Swapping side chains on a ferredoxin minibinder

The binder covers a patch of bacterial ferredoxin where short helices, loops and a strand present nonpolar side chains, exposed backbone and acidic groups.

Target sequence: MSKVTTTESKSEAVRKDGHTITVDLDKCISAGPCSIAAPLTFLLRDSDGKAIISDPDGDTLDAVMEAARSCPVLAIIIKDKTGKQLFP

Starting binder, a 91-residue helical miniprotein: SSEEEEMRRRLLKLMRRAIGIMKDIVRAEGASSEIVDILDEIYRLAREADFEALRRAIRRVKRRVRHHEQLAMYARWMRRLYRLLKEVHEQ

Modelled complex:
């Protein structure tokens, strides 16, 4: 299982396929569509409803990319295994 | 197991949230109340674990909203939630 690091300002993990998911918790407005799009990867935290990473390998990369695109404030950053930012 | 029951509750909560968002969009755009009725049926069927009826109801909504970009997106996501709910139930 890939390690998830969640701080006050971000939730971050590297997937087994080498992609990095970062949720900017300062930007996140608890809109919710990312957790619907990638329901195993993102968990809405009970304290404030913000999306943190639960299982970074739980959904397909396509579902994770769809989740990132769904965020109205672009709080989800995706990088490939070379460190190139794929989204936004 | 307790992990599977927690995952079931989590998935049902997400299904309800998706339905709520879709109902808000439908009502804001003055679309047919029939779609709202099917969405209410979807949540009931999900809670009852009637997966054959649930699959059919989600398909009905998906067909009716296929030309609306945002609603079609939520309909696709409901189908994923359905598959996960079924998988968790069968474990």
């Amino acid at each position: 299982m890939s390690k998830v690091t969640t701080t006050e300002s971000k939730s971050e993990a590297v997937r087994k396929d080498g992609h990095t998911i970062t949720v900017d918790l300062d930007k996140c407005i608890s809109a919710g569509p990312c957790s619907i799009a990638a329901p195993l990867t993102f968990l809405l935290r009970d304290s404030d409803g913000k999306a943190i990473i639960s299982d970074p390998d739980g959904d397909t990369l396509d579902a994770v990319m769809e989740a990132a695109r769904s965020c109205p404030v672009l709080a989800i950053i995706i990088k490939d295994k070379t460190g190139k930012q794929l989204f936004p | 197991s307790s992990e599977e029951e927690e995952m079931r509750r989590r998935l049902l909560k997400l299904m309800r949230r998706a339905i709520g968002i879709m109902k808000d969009i439908v009502r804001a755009e003055g679309a047919s109340s029939e779609i709202v009725d099917i969405l209410d049926e979807i949540y009931r069927l999900a809670r009852e674990a009637d997966f054959e009826a649930l699959r059919r109801a989600i398909r009905r909504v998906k067909r009716r909203v296929r030309h609306h970009e945002q609603l079609a997106m939520y309909a696709r996501w409901m189908r994923r939630l359905y598959r996960l709910l079924k998988e968790v139930h069968e474990q």

Every structure and outcome here comes from computation, and none from experiment. Each step is compared with the current lead, the best design so far. Swaps are always in the binder, whose helices 1 and 4 face the target.

1. Problem: Binder R80, on helix 4, hydrogen-bonds to the backbone of target A37 and forms a salt bridge with target E66. Is R80E predicted to harm or help the complex? Solution: Harm it, greatly. The binder can no longer be placed reliably, so the new contacts are unknown. Glutamate cannot donate that hydrogen bond and would probably repel E66.

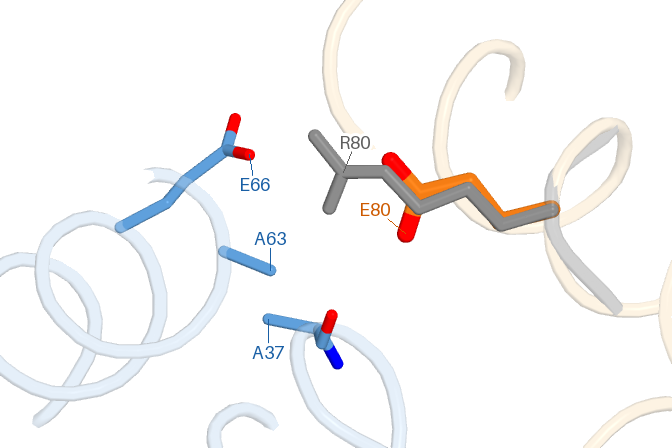
R80E overlaid on the lead's pose near target A37, A63 and E66, with the old side chain gray, the new one orange and target residues blue. Throughout, dashed lines are the polar contacts of just the one model drawn; the text counts only contacts that most of the models share.

2. Problem: Binder R10, on helix 1, hydrogen-bonds to the backbone of target P39 and F42 and rests against L43. Can you tell me whether R10D improves predicted affinity? Solution: No, it drops sharply, and the pose becomes uncertain. Backbone carbonyls need donors, which a short, acidic aspartate presumably cannot supply.

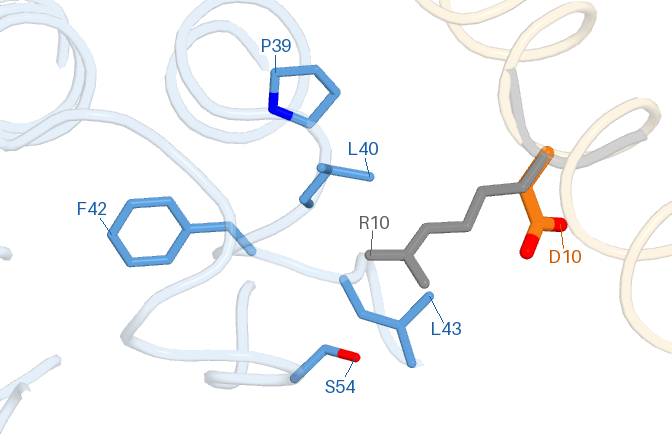
R10D overlaid on the lead's pose near target P39, F42 and L43.

3. Problem: Would R80S, replacing the arginine that reaches target A37 and E66, tighten or loosen the predicted grip? Solution: Loosen it greatly, with no dependable pose. Serine is uncharged, so repulsion alone cannot explain the losses here; arginine's reach and positive charge probably matter.

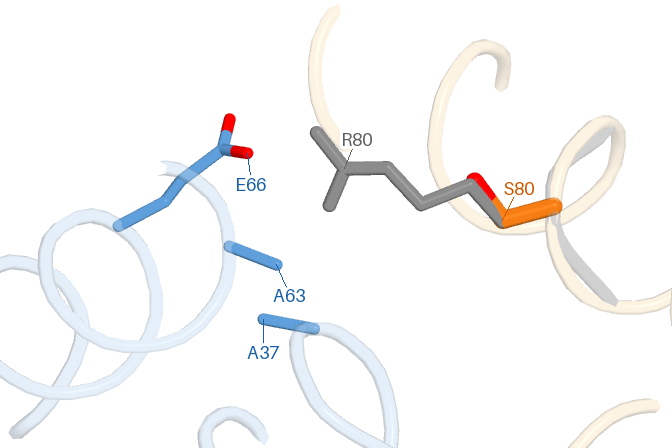
R80S overlaid on the lead's pose near target A37, A63 and E66.

4. Problem: Binder L84, on helix 4, lies against target P39 and L40. Is L84W harmful or helpful to the modelled complex? Solution: Harmful, and the binder's placement is unclear. Tryptophan offers more nonpolar surface, but its rigid rings may be too bulky here.

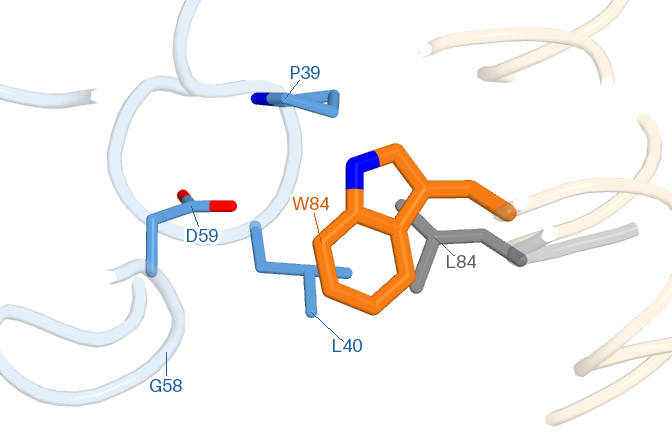
L84W near target P39, L40, G58 and D59.

5. Problem: Binder L14, on helix 1, touches target S35 and P39. Does L14M improve the computed affinity? Solution: No, it falls, and the pose is in doubt. Both side chains are nonpolar, so leucine's branched shape may simply fit better than flexible methionine.

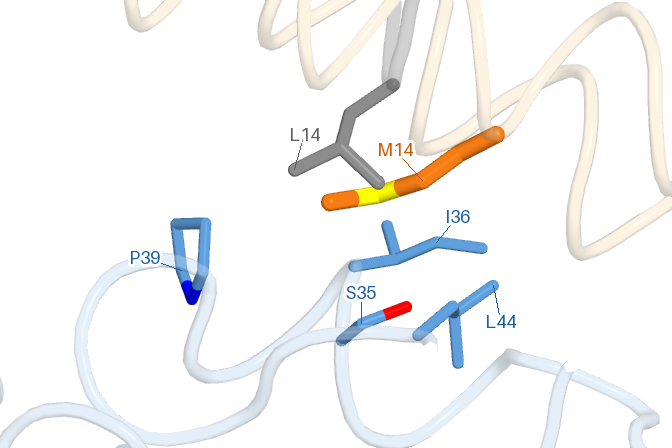
L14M near target S35, I36, P39 and L44.

6. Problem: Would R80Y, putting a ring where arginine bonds to target A37 and E66, tighten or loosen the modelled grip? Solution: Loosen it greatly, leaving no trustworthy pose. Tyrosine is large and can donate a hydrogen bond, but it forms no salt bridge, which again suggests that positive charge matters.

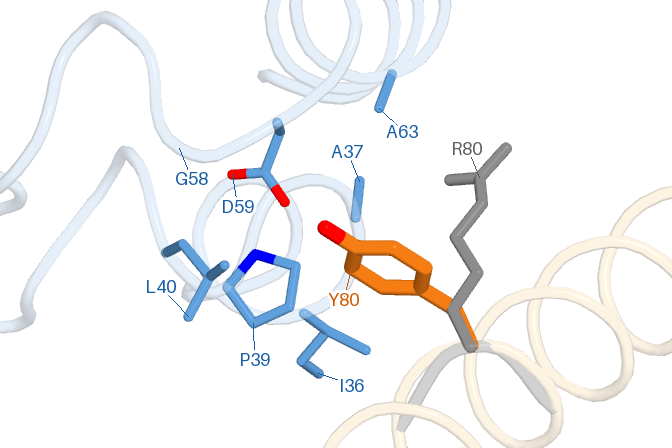
R80Y overlaid on the lead's pose near target A37, P39, D59 and A63.

7. Problem: Binder R10 bonds to the target backbone at P39 and F42. Binder W77, on helix 4, covers target P33, I36, A37, E66 and S70 and hydrogen-bonds to E66. Is R10F+W77L predicted to harm or help? Solution: Harm, by a wide margin, and the docking is unresolved. Neither new side chain can donate a hydrogen bond, but the blame cannot be divided between them.

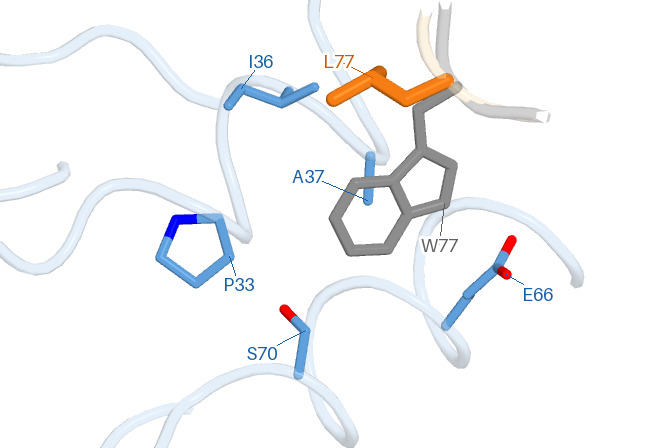
W77L overlaid on the lead's pose near target P33, I36, A37, E66 and S70.

8. Problem: Binder R17, on helix 1, leans on target I36 and L44. Can you say whether R17M improves predicted affinity? Solution: Yes, greatly, and this becomes the current lead. M17 meets target G32 and L44. Elsewhere, binder Y74 gains contact with I36, W77 leaves P33 and S70, and R80 now pairs with target D59. Methionine probably suits this nonpolar spot by keeping much of arginine's reach without its charge, though the wider rearrangement may contribute.

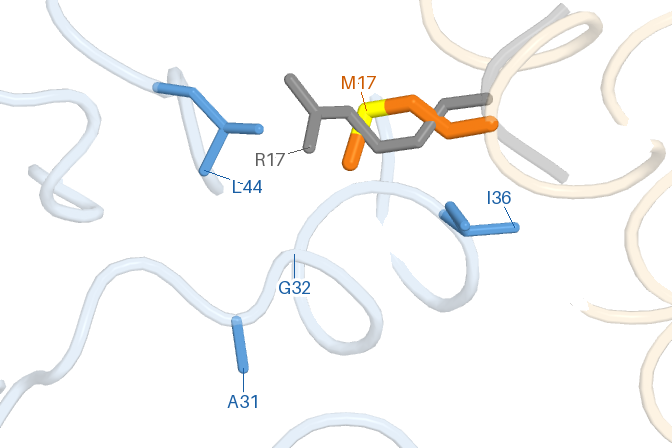
R17M near target A31, G32, I36 and L44.

9. Problem: Binder M17 touches target G32 and L44, while binder R80 pairs with target D59. Would M17S+R80N tighten or loosen the predicted grip? Solution: Loosen it greatly, with no settled pose. Both side chains shrink, probably sacrificing nonpolar contact and a salt bridge, but their separate effects are unknown.

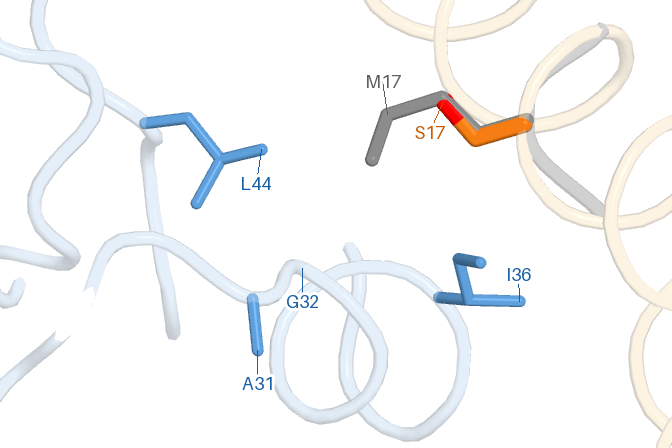
M17S overlaid on the lead's pose near target G32, I36 and L44.

10. Problem: Is M17T alone, at the contact with target G32 and L44, harmful or helpful to the modelled complex? Solution: Very harmful, and the pose is unreliable. Threonine is probably too short and polar to fill methionine's place, and its branching near the backbone is less suited to a helix.

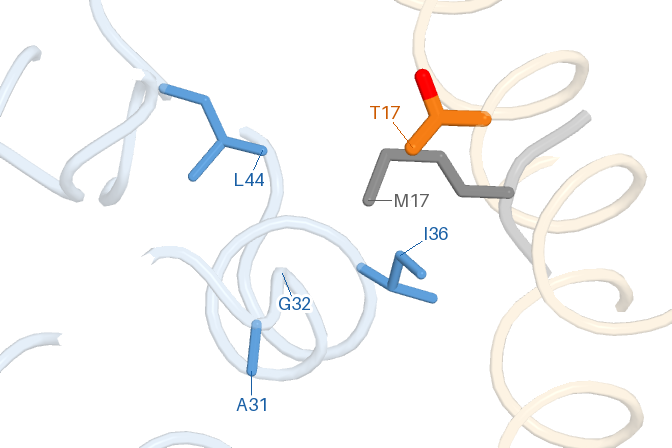
M17T near target G32, I36 and L44.

11. Problem: Binder R10 bonds to the backbone of target P39 and F42, and binder A18, on helix 1, touches target I36. Does R10G+A18E improve computed affinity? Solution: No, it drops steeply, and the binder has no clear placement. Glycine removes the donor side chain, while glutamate brings charge to a nonpolar contact; either could be responsible.

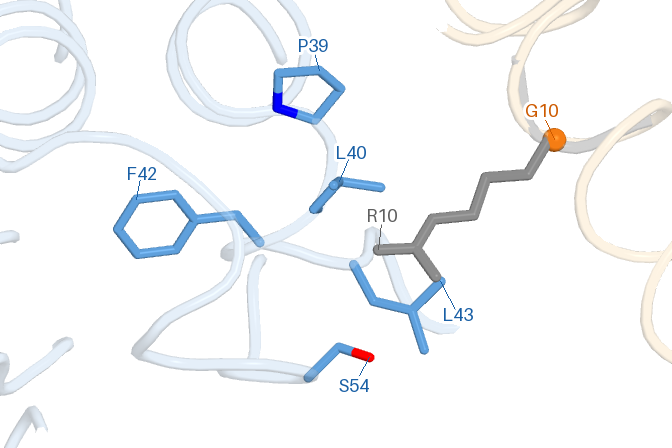
R10G overlaid on the lead's pose near target P39, F42 and L43.

12. Problem: Would R10A+A18L, at that same backbone contact and beside target I36, tighten or loosen the modelled grip? Solution: Loosen it greatly, again leaving the pose uncertain. Leucine might crowd I36, but losing R10 could be enough, so this says little about position 18 alone.

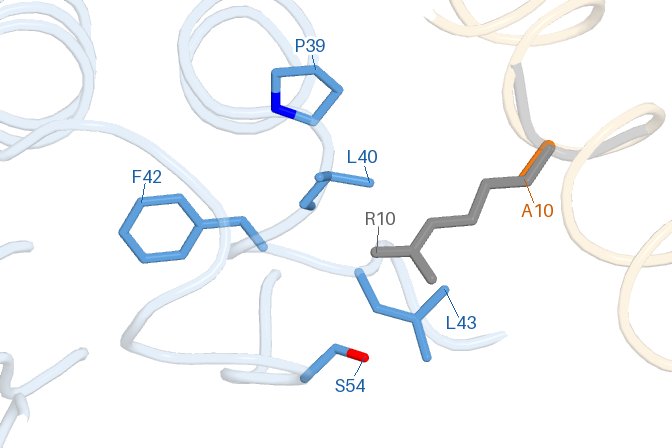
R10A overlaid on the lead's pose near target P39, F42 and L43.

13. Problem: Binder E34, on helix 2, has no lasting contact with the target. Is E34R predicted to be harmful or helpful? Solution: Helpful, and it joins R17M in the current lead. R34 makes no steady contact either, so the interface does not explain the gain. A more positive binder may suit the acidic groups on the target.

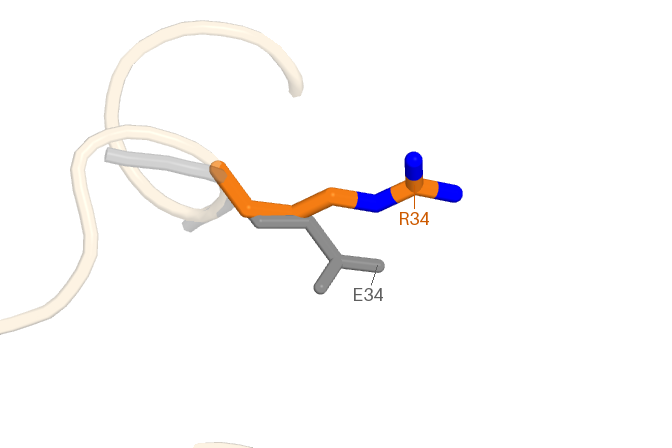
E34R, with no target residue close enough to be drawn.

14. Problem: Binder M7, on helix 1, touches target L40. Binder W77 covers target I36, A37 and E66 and hydrogen-bonds to E66. Can you tell me whether M7L+W77H improves predicted affinity? Solution: No, it drops sharply. L7 only grazes L40, and H77 keeps tryptophan's neighbours but loses the hydrogen bond. Shorter reach at either position could account for the loss.

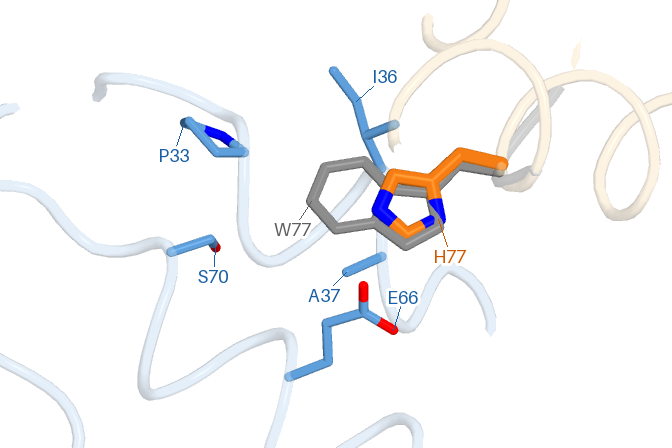
W77H near target I36, A37 and E66.

15. Problem: Binder E6, on helix 1, and binder A31, in a loop, make no steady target contact. Would E6R+A31L tighten or loosen the predicted grip? Solution: Tighten it, and both swaps enter the current lead. Neither new residue gains a lasting contact. Overall charge or the binder's own packing might be involved, but neither swap can be credited alone.

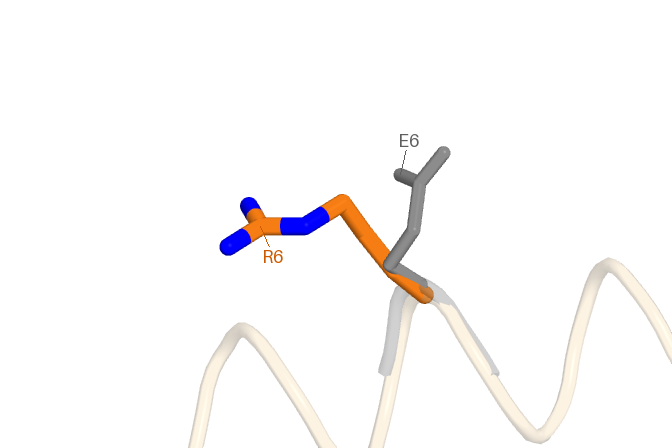
E6R, with no target residue near enough to show.

16. Problem: Binder E4 and I19, both on helix 1, also lack steady target contacts. Is E4S+I19V harmful or helpful to the modelled complex? Solution: Helpful, and both are carried forward. S4 and V19 form no persistent contacts, leaving the gain unexplained. Another acid is gone, but the smaller side chain at 19 could matter as well.

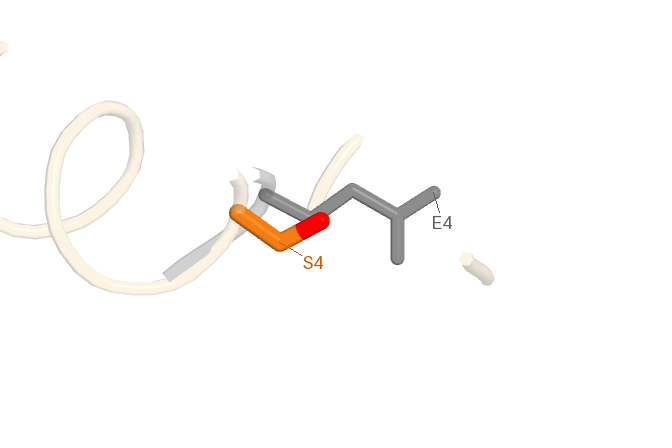
E4S, with no target residue within drawing range.

17. Problem: Binder R47, on helix 2, has no steady target contact, while binder W77 lies against target I36, A37 and E66 and hydrogen-bonds to E66. Does R47E+W77Y improve computed affinity? Solution: No, it falls greatly, and the lead stands. E47 gains no contact. Y77 keeps the hydrogen bond and touches I36 and A37, but no longer nestles against E66. The smaller ring, the added negative charge or both may be at fault.

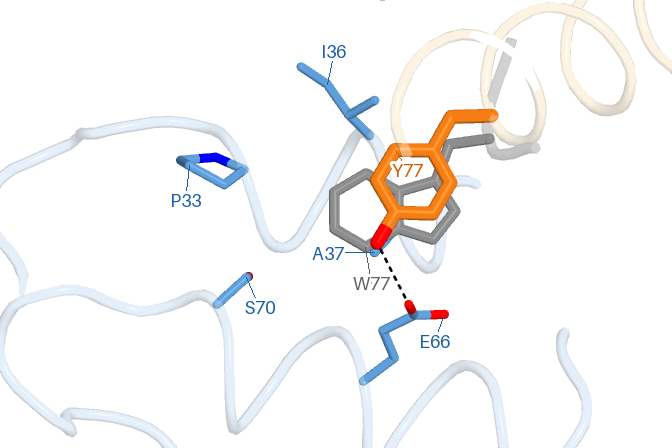
W77Y near target I36, A37 and E66.

The best design is the lead from step 16, carrying E4S+E6R+R17M+I19V+A31L+E34R. It is predicted to bind far better than the start, with a confidently modelled interface.

Final binder: SSESERMRRRLLKLMRMAVGIMKDIVRAEGLSSRIVDILDEIYRLAREADFEALRRAIRRVKRRVRHHEQLAMYARWMRRLYRLLKEVHEQ

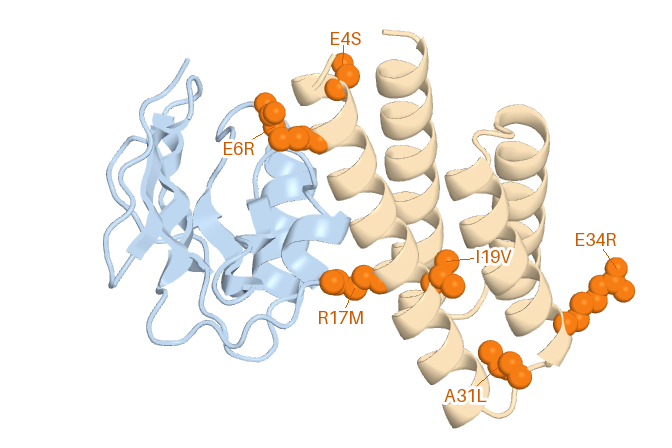
The final complex, with the target pale blue, the binder pale orange and the side chains that differ from the start as orange spheres.

What does this target want? The predictions favor nonpolar cover for target I36, P39, L40 and L44. At binder position 17 they prefer long, uncharged methionine, which ends up touching G32, I36 and L44. They prefer leucine to methionine at 14 and to tryptophan at 84. Binder M7, A18, Y74 and L81 complete this surface, though none is tested alone.

Around that patch, the predictions favor arginine at binder position 10, for the backbone of target P39, L40 and F42, and at 80, for target D59. Binder R76, never varied, pairs with target E66. Binder W77 supplies both a broad ring and a hydrogen bond to E66; every design replacing it fares far worse, though always with a second swap.

The predictions argue against acids or other replacements at 10 and 80, and against short polar residues at 17. Away from the interface they tentatively favor fewer acidic residues, since each gain there includes the removal of a glutamate.